The target is a Yippee domain-containing protein from Hibiscus syriacus.

Target sequence: MGERPPNTIRFPRNTPTGFLLCIHCRTHLAPLYDCLGSIEWPTPANGVIFRSAVNVRADRFGLFRHNIPMVYVRCNGCNRIIGEKIGVRDPPANRVYEGNYIFHLDHVLRWDGYDLRDPITSDLVLDNDGIP

Starting minibinder sequence: SAKSMLKLLAFIASVNPELITPEKIEPYLKYFSPETRARLRALAKERSPAALREFGEIVRKAVKAQ

A model of the two together, with the target as the first chain:
């Protein structure tokens, strides 16, 4: 009942293009090569869509956005809401479909293969446990 | 907002530059000077690794200036 799902899946440090981490607990979330853009790229949305994610779970609660059903997604490491999982939508218009994940950029960090960085500015993030 | 639009563009340019094409960047160009627009269009058309790296740097600089 109270047991939290594991957050033990890790990407190798040399994962091509890098990967996302939770900003709060540094749990690995998704490889950057799975980035698909926004729901209606190039039109902005509330986050960036990924083909896959690890160490996350769907919440019981969700929302509708532009008539698309979504469920909130929580980080298994810290239990915070960090994005949504997309449901089925009516006919296509260059959009990603069901099963894909949206991450909000203010909830994540980017590992670029060498350093941990702010996903937007690329500013270096100092490691809490040591030197970056 | 301008900052939100530029943030998304900066992220995409950094992690999935295959999405950067002249057609797809057009809605973002209104936030740049005419000279910078011309440069960004040329870089998105060229699409070499160096061109996409410069594209990203220009956009990231714009985000920091906001």
């Amino acid at each position: 009942m109270g047991e939290r799902p594991p957050n033990t899946i890790r990407f190798p440090r040399n994962t091509p293009t890098g990967f996302l981490l939770c900003i709060h607990c540094r749990t690995h979330l998704a490889p950057l090569y799975d980035c698909l853009g926004s729901i209606e790229w190039p039109t902005p949305a509330n986050g960036v869509i990924f083909r896959s994610a690890v160490n996350v779970r769907a919440d019981r609660f969700g929302l509708f956005r532009h008539n698309i059903p979504m469920v909130y997604v929580r980080c298994n490491g810290c239990n915070r809401i960090i994005g949504e999982k997309i449901g089925v939508r009516d006919p296509p218009a260059n959009r990603v479909y069901e099963g894909n994940y949206i991450f909000h950029l203010d909830h994540v960090l980017r590992w670029d293969g060498y350093d941990l960085r702010d996903p937007i500015t690329s500013d270096l993030v100092l490691d809490n446990d040591g030197i970056p | 907002s301008a900052k939100s639009m530029l943030k998304l563009l900066a992220f995409i340019a950094s992690v999935n530059p295959e999405l950067i094409t002249p057609e797809k960047i057009e809605p973002y160009l209104k936030y740049f000077s005419p000279e910078t627009r011309a440069r960004l269009r040329a870089l998105a058309k060229e699409r070499s690794p160096a061109a996409l790296r410069e594209f990203g740097e220009i956009v990231r600089k714009a985000v920091k200036a906001q």

Every structure and outcome described here is a computed prediction about the interface, and none has been measured in a laboratory.

## Design 1: V15W + L19M

V15W + L19M is a far poorer predicted binder than the start, which remains the working design. The binder's Val15, in helix 1, originally rests against target Leu32 and Cys35, while its loop residue Leu19 only grazes target Leu36 and Gly37. The variant cannot be placed reliably on the target. Tryptophan may be too large for the space valine fills, although the effects of the two substitutions cannot be separated.

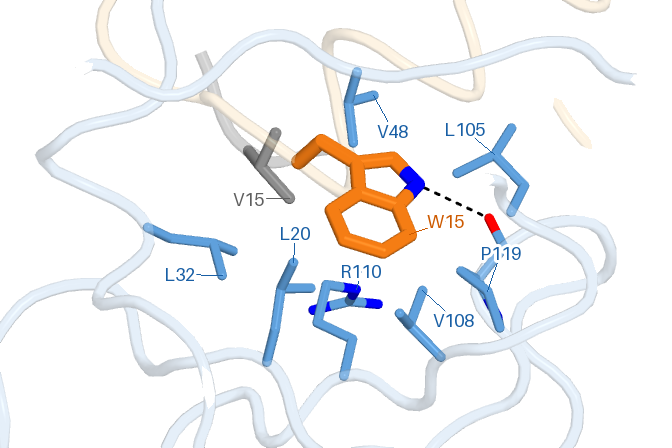
V15W, with the old side chain in gray, the new one in orange, and target residues including Leu20, Leu32 and Arg110 in blue. Only one of the repeated predictions is pictured each time, with dashes for its possible hydrogen bonds; the text counts only contacts that most of the models share.

## Design 2: L8V

With L8V, predicted binding is stronger, and this becomes the working design. Leu8, in binder helix 1, makes only glancing contact with target Ser38, Pro44 and Val48, whereas Val8 settles against target Asn46 and Val48. The shorter side chain is still hydrophobic and may let the helix sit more snugly on this surface.

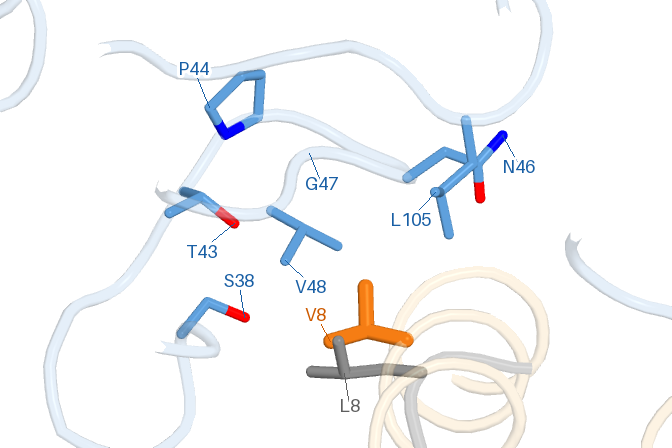
L8V among target Ser38, Pro44, Asn46 and Val48.

## Design 3: K7H + V15W

The predicted effect of K7H + V15W is strongly negative, and neither substitution is kept. In the working design, Lys7 of helix 1 lies against target Ile120, and Val15 against target Leu32. Afterward, no dependable binding arrangement emerges. V15W has now accompanied a large loss twice, which casts suspicion on its bulk, though losing the long, flexible lysine could also contribute.

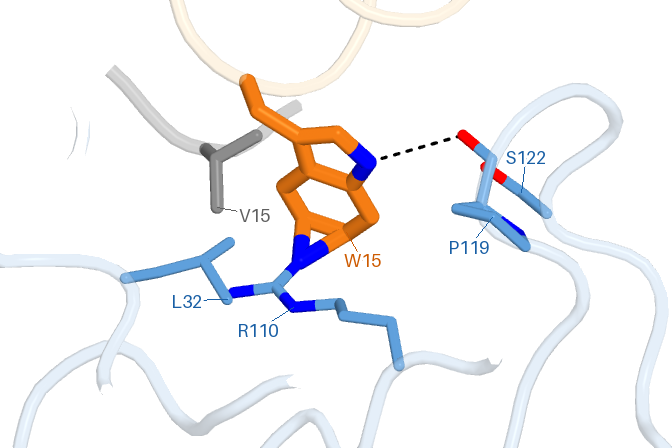
V15W with target Leu32, Arg110, Pro119 and Ser122.

## Design 4: S14F

S14F makes predicted binding much weaker and is dropped. Ser14, in binder helix 1, only brushes target Arg110 and Ser122, yet with phenylalanine there the position of the whole binder becomes uncertain. A residue with little contact does not necessarily have room to grow: this polar spot probably accommodates a small hydroxyl group more easily than an aromatic ring.

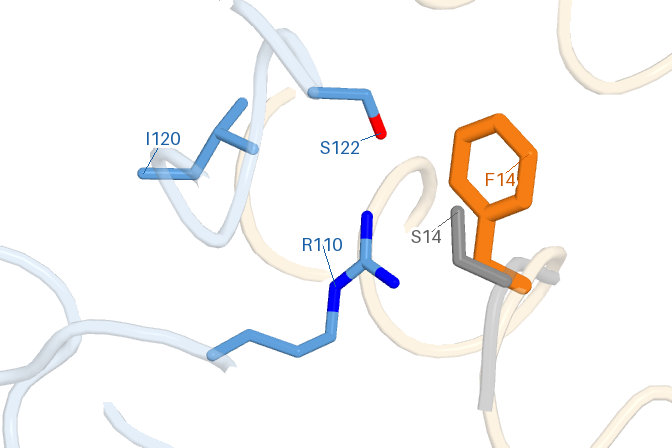
S14F beside target Arg110, Ile120 and Ser122.

## Design 5: Y28F

Y28F leaves predicted binding essentially unchanged, so the working design keeps its tyrosine. Tyr28, in binder helix 2, lightly touches target Ser38 and Ile39, and Phe28 retains only the faint contact with Ser38. Elsewhere, binder Lys7 gains a salt bridge to target Asp106, with no evident net benefit. The tyrosine hydroxyl appears to contribute little here.

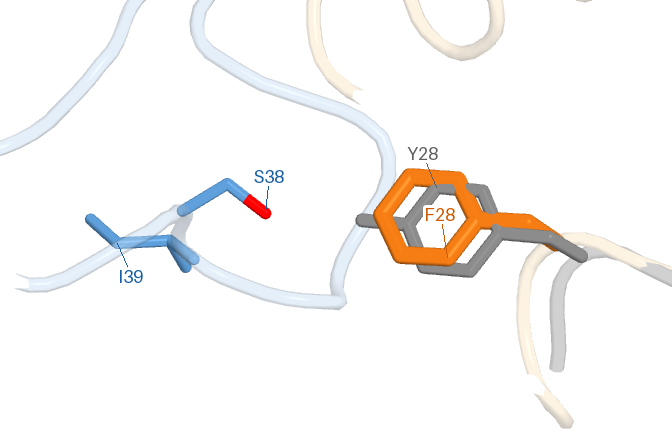
Y28F near target Ser38 and Ile39.

## Design 6: F11L + Y28K

F11L + Y28K gives a much poorer predicted binder and is set aside. Phe11, in binder helix 1, normally nestles among target Leu20, Val48, Phe50, Leu105 and Pro119, while Tyr28 merely skims target Ser38 and Ile39. The variant has no well-defined placement. The likelier cause is that leucine fills this hydrophobic pocket less completely than a flat aromatic ring, but the new charge at position 28 cannot be excluded.

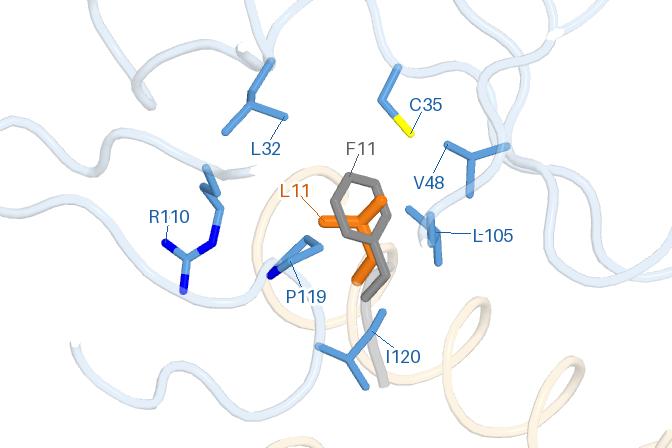
F11L with target residues including Val48, Leu105 and Pro119.

## Design 7: S4M + K7L

The predicted effect of S4M + K7L is negative, and the working design stands. In binder helix 1, Ser4 contacts target Ala45 and Lys7 contacts target Ile120. The modelled complex is too uncertain to assign contacts to their replacements. Greater hydrophobicity does not help in this pairing, perhaps because methionine crowds the target loop or because branched leucine cannot follow the path of lysine's slender chain.

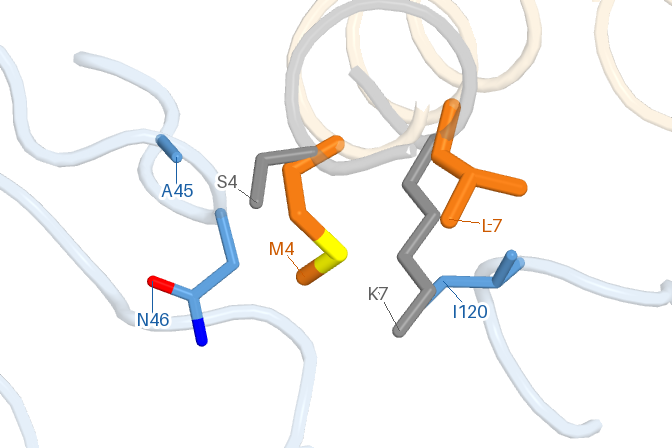
S4M + K7L beside target Ala45, Asn46 and Ile120.

## Design 8: F11W

Predicted binding is far weaker with F11W, so Phe11 stays. The binder's phenylalanine fits among target Leu20, Val48, Phe50, Leu105 and Pro119, but the tryptophan variant finds no convincing position. Aromatic character alone is evidently insufficient. Together with the loss in the design carrying F11L, this suggests a pocket closely matched to phenylalanine in size and shape.

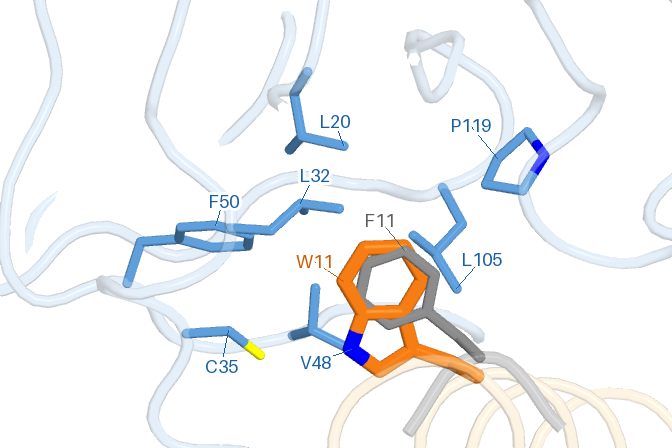
F11W among target Leu20, Val48, Phe50, Leu105 and Pro119.

## Design 9: N16A

N16A yields a better predicted binder and joins L8V in the working design. Asn16, in the binder loop after helix 1, forms a hydrogen bond to the backbone of target Cys35. Ala16 replaces it with simple packing against the same residue. A polar group must shed water to bond at an interface, and this amide may not repay that cost as well as a small methyl group fits the site.

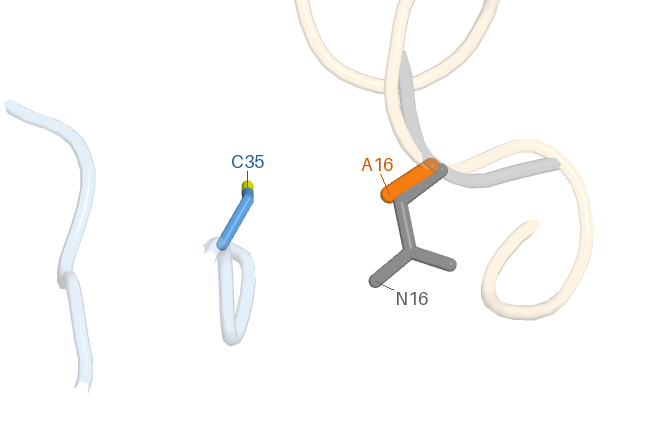
N16A next to target Cys35.

## Design 10: A16V + L19M

The predicted effect of A16V + L19M is roughly neutral, and the pair is not carried forward. In the binder loop, Val16 keeps alanine's contact with target Cys35. Leu19 by now leans on target Leu36, and Met19 meets Gly37 instead. Binder Ser4 gains a hydrogen bond to target Asn46, while binder Phe11 loses contact with target Phe50. These larger or longer nonpolar side chains seem to redistribute contacts without improving the fit.

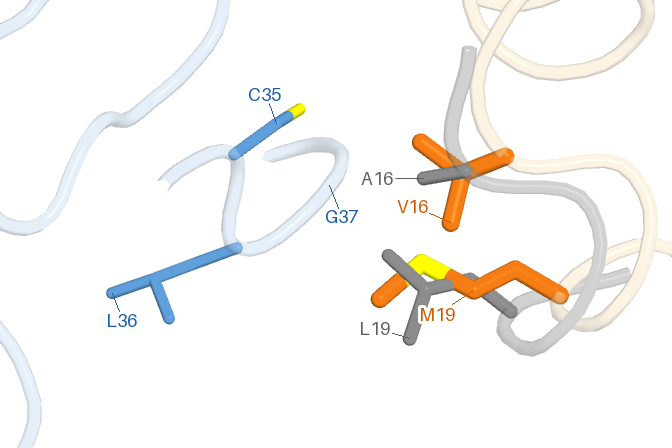
A16V + L19M along target Cys35, Leu36 and Gly37.

## Design 11: L19S

L19S has a positive predicted effect and enters the working design. Where the binder's Leu19 rests on target Leu36, Ser19 lies against target Gly37 and forms a hydrogen bond to its backbone. Glycine leaves the main chain accessible, which plausibly suits a short polar partner. Binder Ile12 also gains contact with target Ile39 as binder Ala16 loses contact with target Cys35, so a small repositioning may share in the benefit.

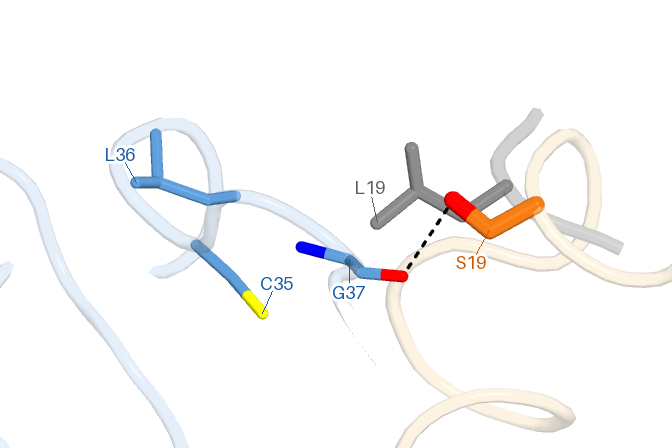
L19S beside target Cys35, Leu36 and Gly37.

## Design 12: V15L

V15L is a far poorer predicted binder, and the working design retains valine. Binder Val15 sits against target Leu32 and Cys35, but with leucine the complex is no longer predicted with confidence. Leucine adds just one carbon and moves the branch point outward. This result, consistent with both designs carrying V15W, suggests that the site has very little spare room.

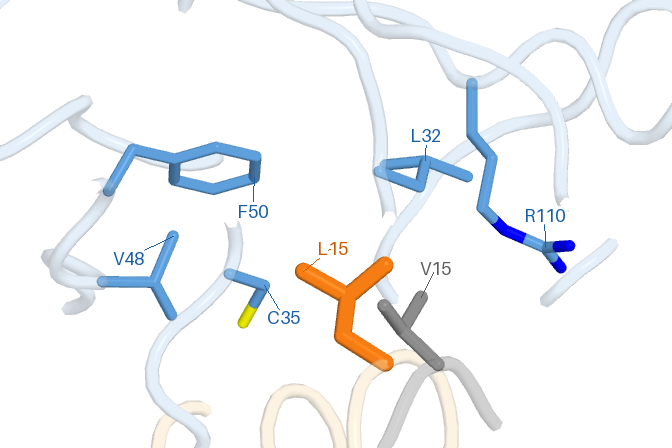
V15L, laid onto the earlier design's pose, with target Leu32, Cys35, Val48, Phe50 and Arg110.

## Design 13: I12A

With I12A, predicted binding is much weaker, and the substitution is discarded. Ile12, in binder helix 1, spans target Gly37 and Ile39, whereas Ala12 reaches only Gly37. Alanine is well suited to helices, so the loss more likely reflects the missing hydrophobic contact with Ile39 than a disturbed helix.

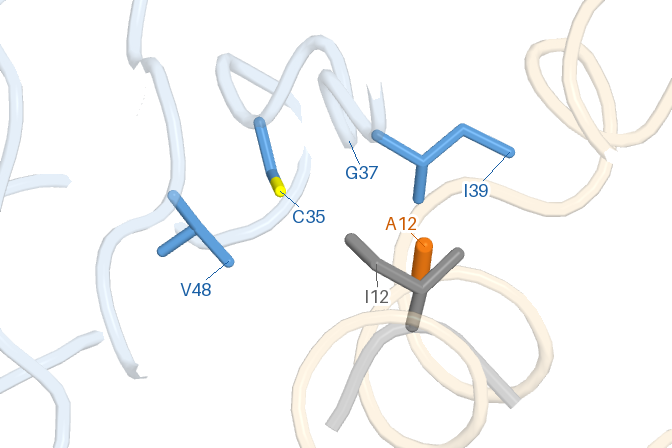
I12A with target Cys35, Gly37, Ile39 and Val48.

## Design 14: I12Y

The predicted effect of I12Y is negative, so Ile12 stays. Binder Tyr12 keeps the contacts with target Gly37 and Ile39, adds Cys35, Leu36 and Val48, and forms a hydrogen bond to the Leu36 backbone. Meanwhile, binder Ser4 gains contact with target Asn46, and binder Val8 loses target Val48. The richer contacts do not explain the poorer outcome, though the large ring may gain them at the expense of the helix's overall fit.

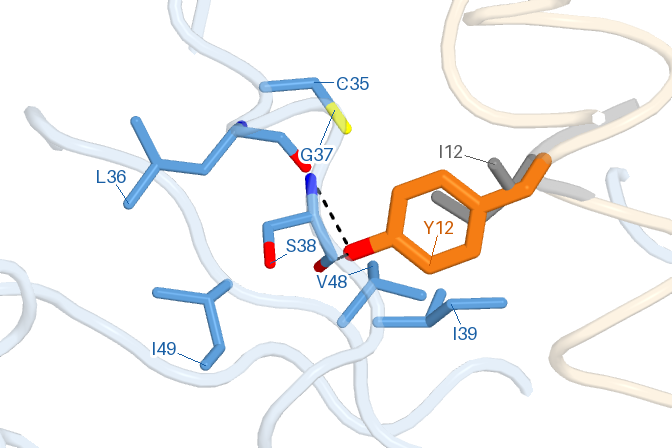
I12Y among target Cys35, Leu36, Gly37, Ile39 and Val48.

## Design 15: Y28L + S33P

Y28L + S33P is a better predicted binder, and both substitutions pass into the working design. At this stage binder Tyr28 lies against target Ile39 and forms a hydrogen bond to its backbone, while Leu28 hardly reaches it. Binder position 33 has no persistent target contact as either serine or proline.

The new contacts appear in helix 1, where Leu9 meets target Ile39, Ala10 meets target Ile120, and Ser14 forms a hydrogen bond to target Ser122. Removing the ring may let that helix settle closer, or proline may stiffen the binder. Neither substitution is tested alone, so neither can take the credit.

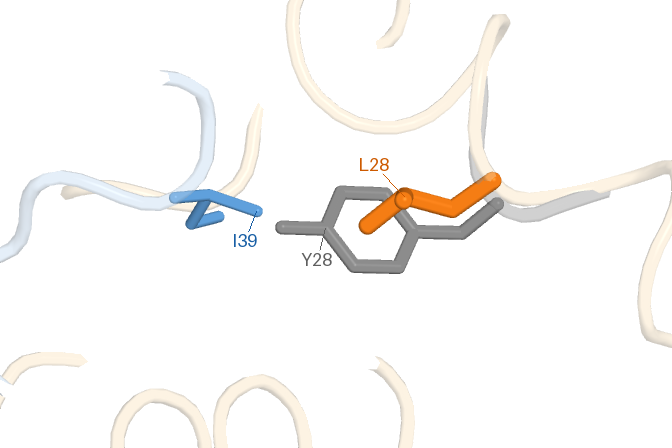
Y28L near target Ile39.

## Design 16: S4P

Predicted binding is about the same with S4P, and the working design keeps serine. Ser4, near the start of binder helix 1, contacts target Asn46, and Pro4 contacts both Ala45 and Asn46. Proline is often tolerated in a helix's first turn, which may explain the lack of a penalty, but the added contact brings no clear gain.

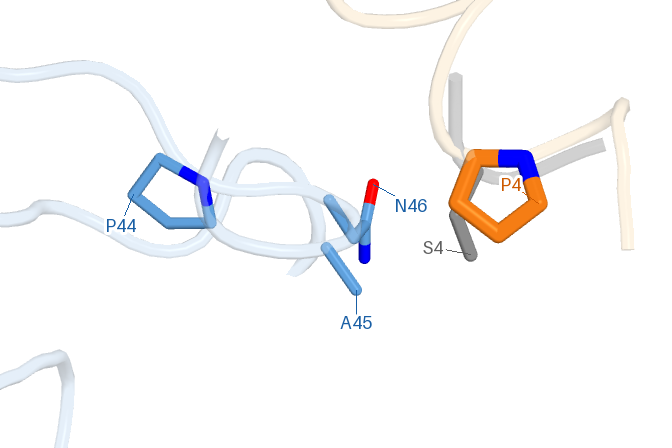
S4P beside target Pro44, Ala45 and Asn46.

## The final design

The best design overall is design 15, which carries L8V + N16A + L19S + Y28L + S33P. It is a far better predicted binder than the start, and its interface is modelled with confidence.

Final sequence: SAKSMLKVLAFIASVAPESITPEKIEPLLKYFPPETRARLRALAKERSPAALREFGEIVRKAVKAQ

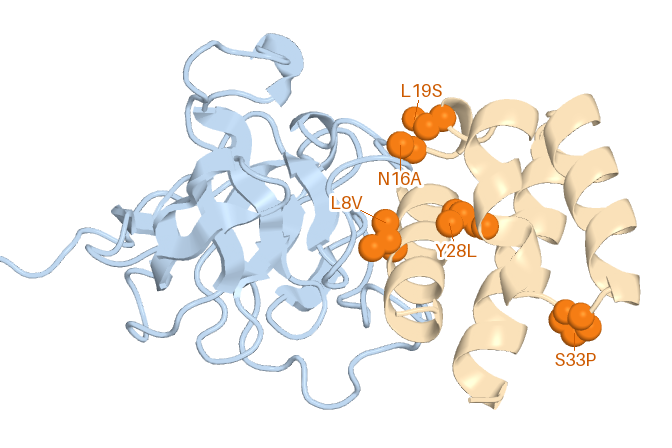
The whole final complex, with the target in pale blue, the binder in pale orange, and side chains that differ from the start as orange spheres.

## What this target wants from a binder

The predictions favor a first helix with closely sized hydrophobic side chains. Binder Phe11 occupies the pocket formed by target Leu20, Val48, Phe50, Leu105 and Pro119. Ile12 spans target Gly37 and Ile39, and Val15 fits against target Leu32 and Cys35. At binder position 8, beside target Asn46, valine is preferred to leucine.

Around this core, small binder residues are favored: Ser14 near target Ser122, Ala16 in the loop, and Ser19 against target Gly37, although the hydrogen bond to that glycine is not evident in the final model. Leu28 and Pro33 are supported only as a pair, and position 4 accepts serine or proline. Binder Lys7 lies along target Asn46 and Ile120. Further out, Lys24 contacts target Ile39, Arg60 and Lys64 contact target Thr121, and Lys64 forms a salt bridge with target Asp123, but these three binder positions are untested.

The predictions argue against enlarging binder positions 11, 14 and 15, and against either trimming Ile12 to alanine or expanding it to tyrosine. They also disfavor designs that replace Lys7 or shrink Phe11, though only in combination with other substitutions. On this surface, predicted binding appears to depend more on how well helix 1 fits than on how many contacts any one side chain makes.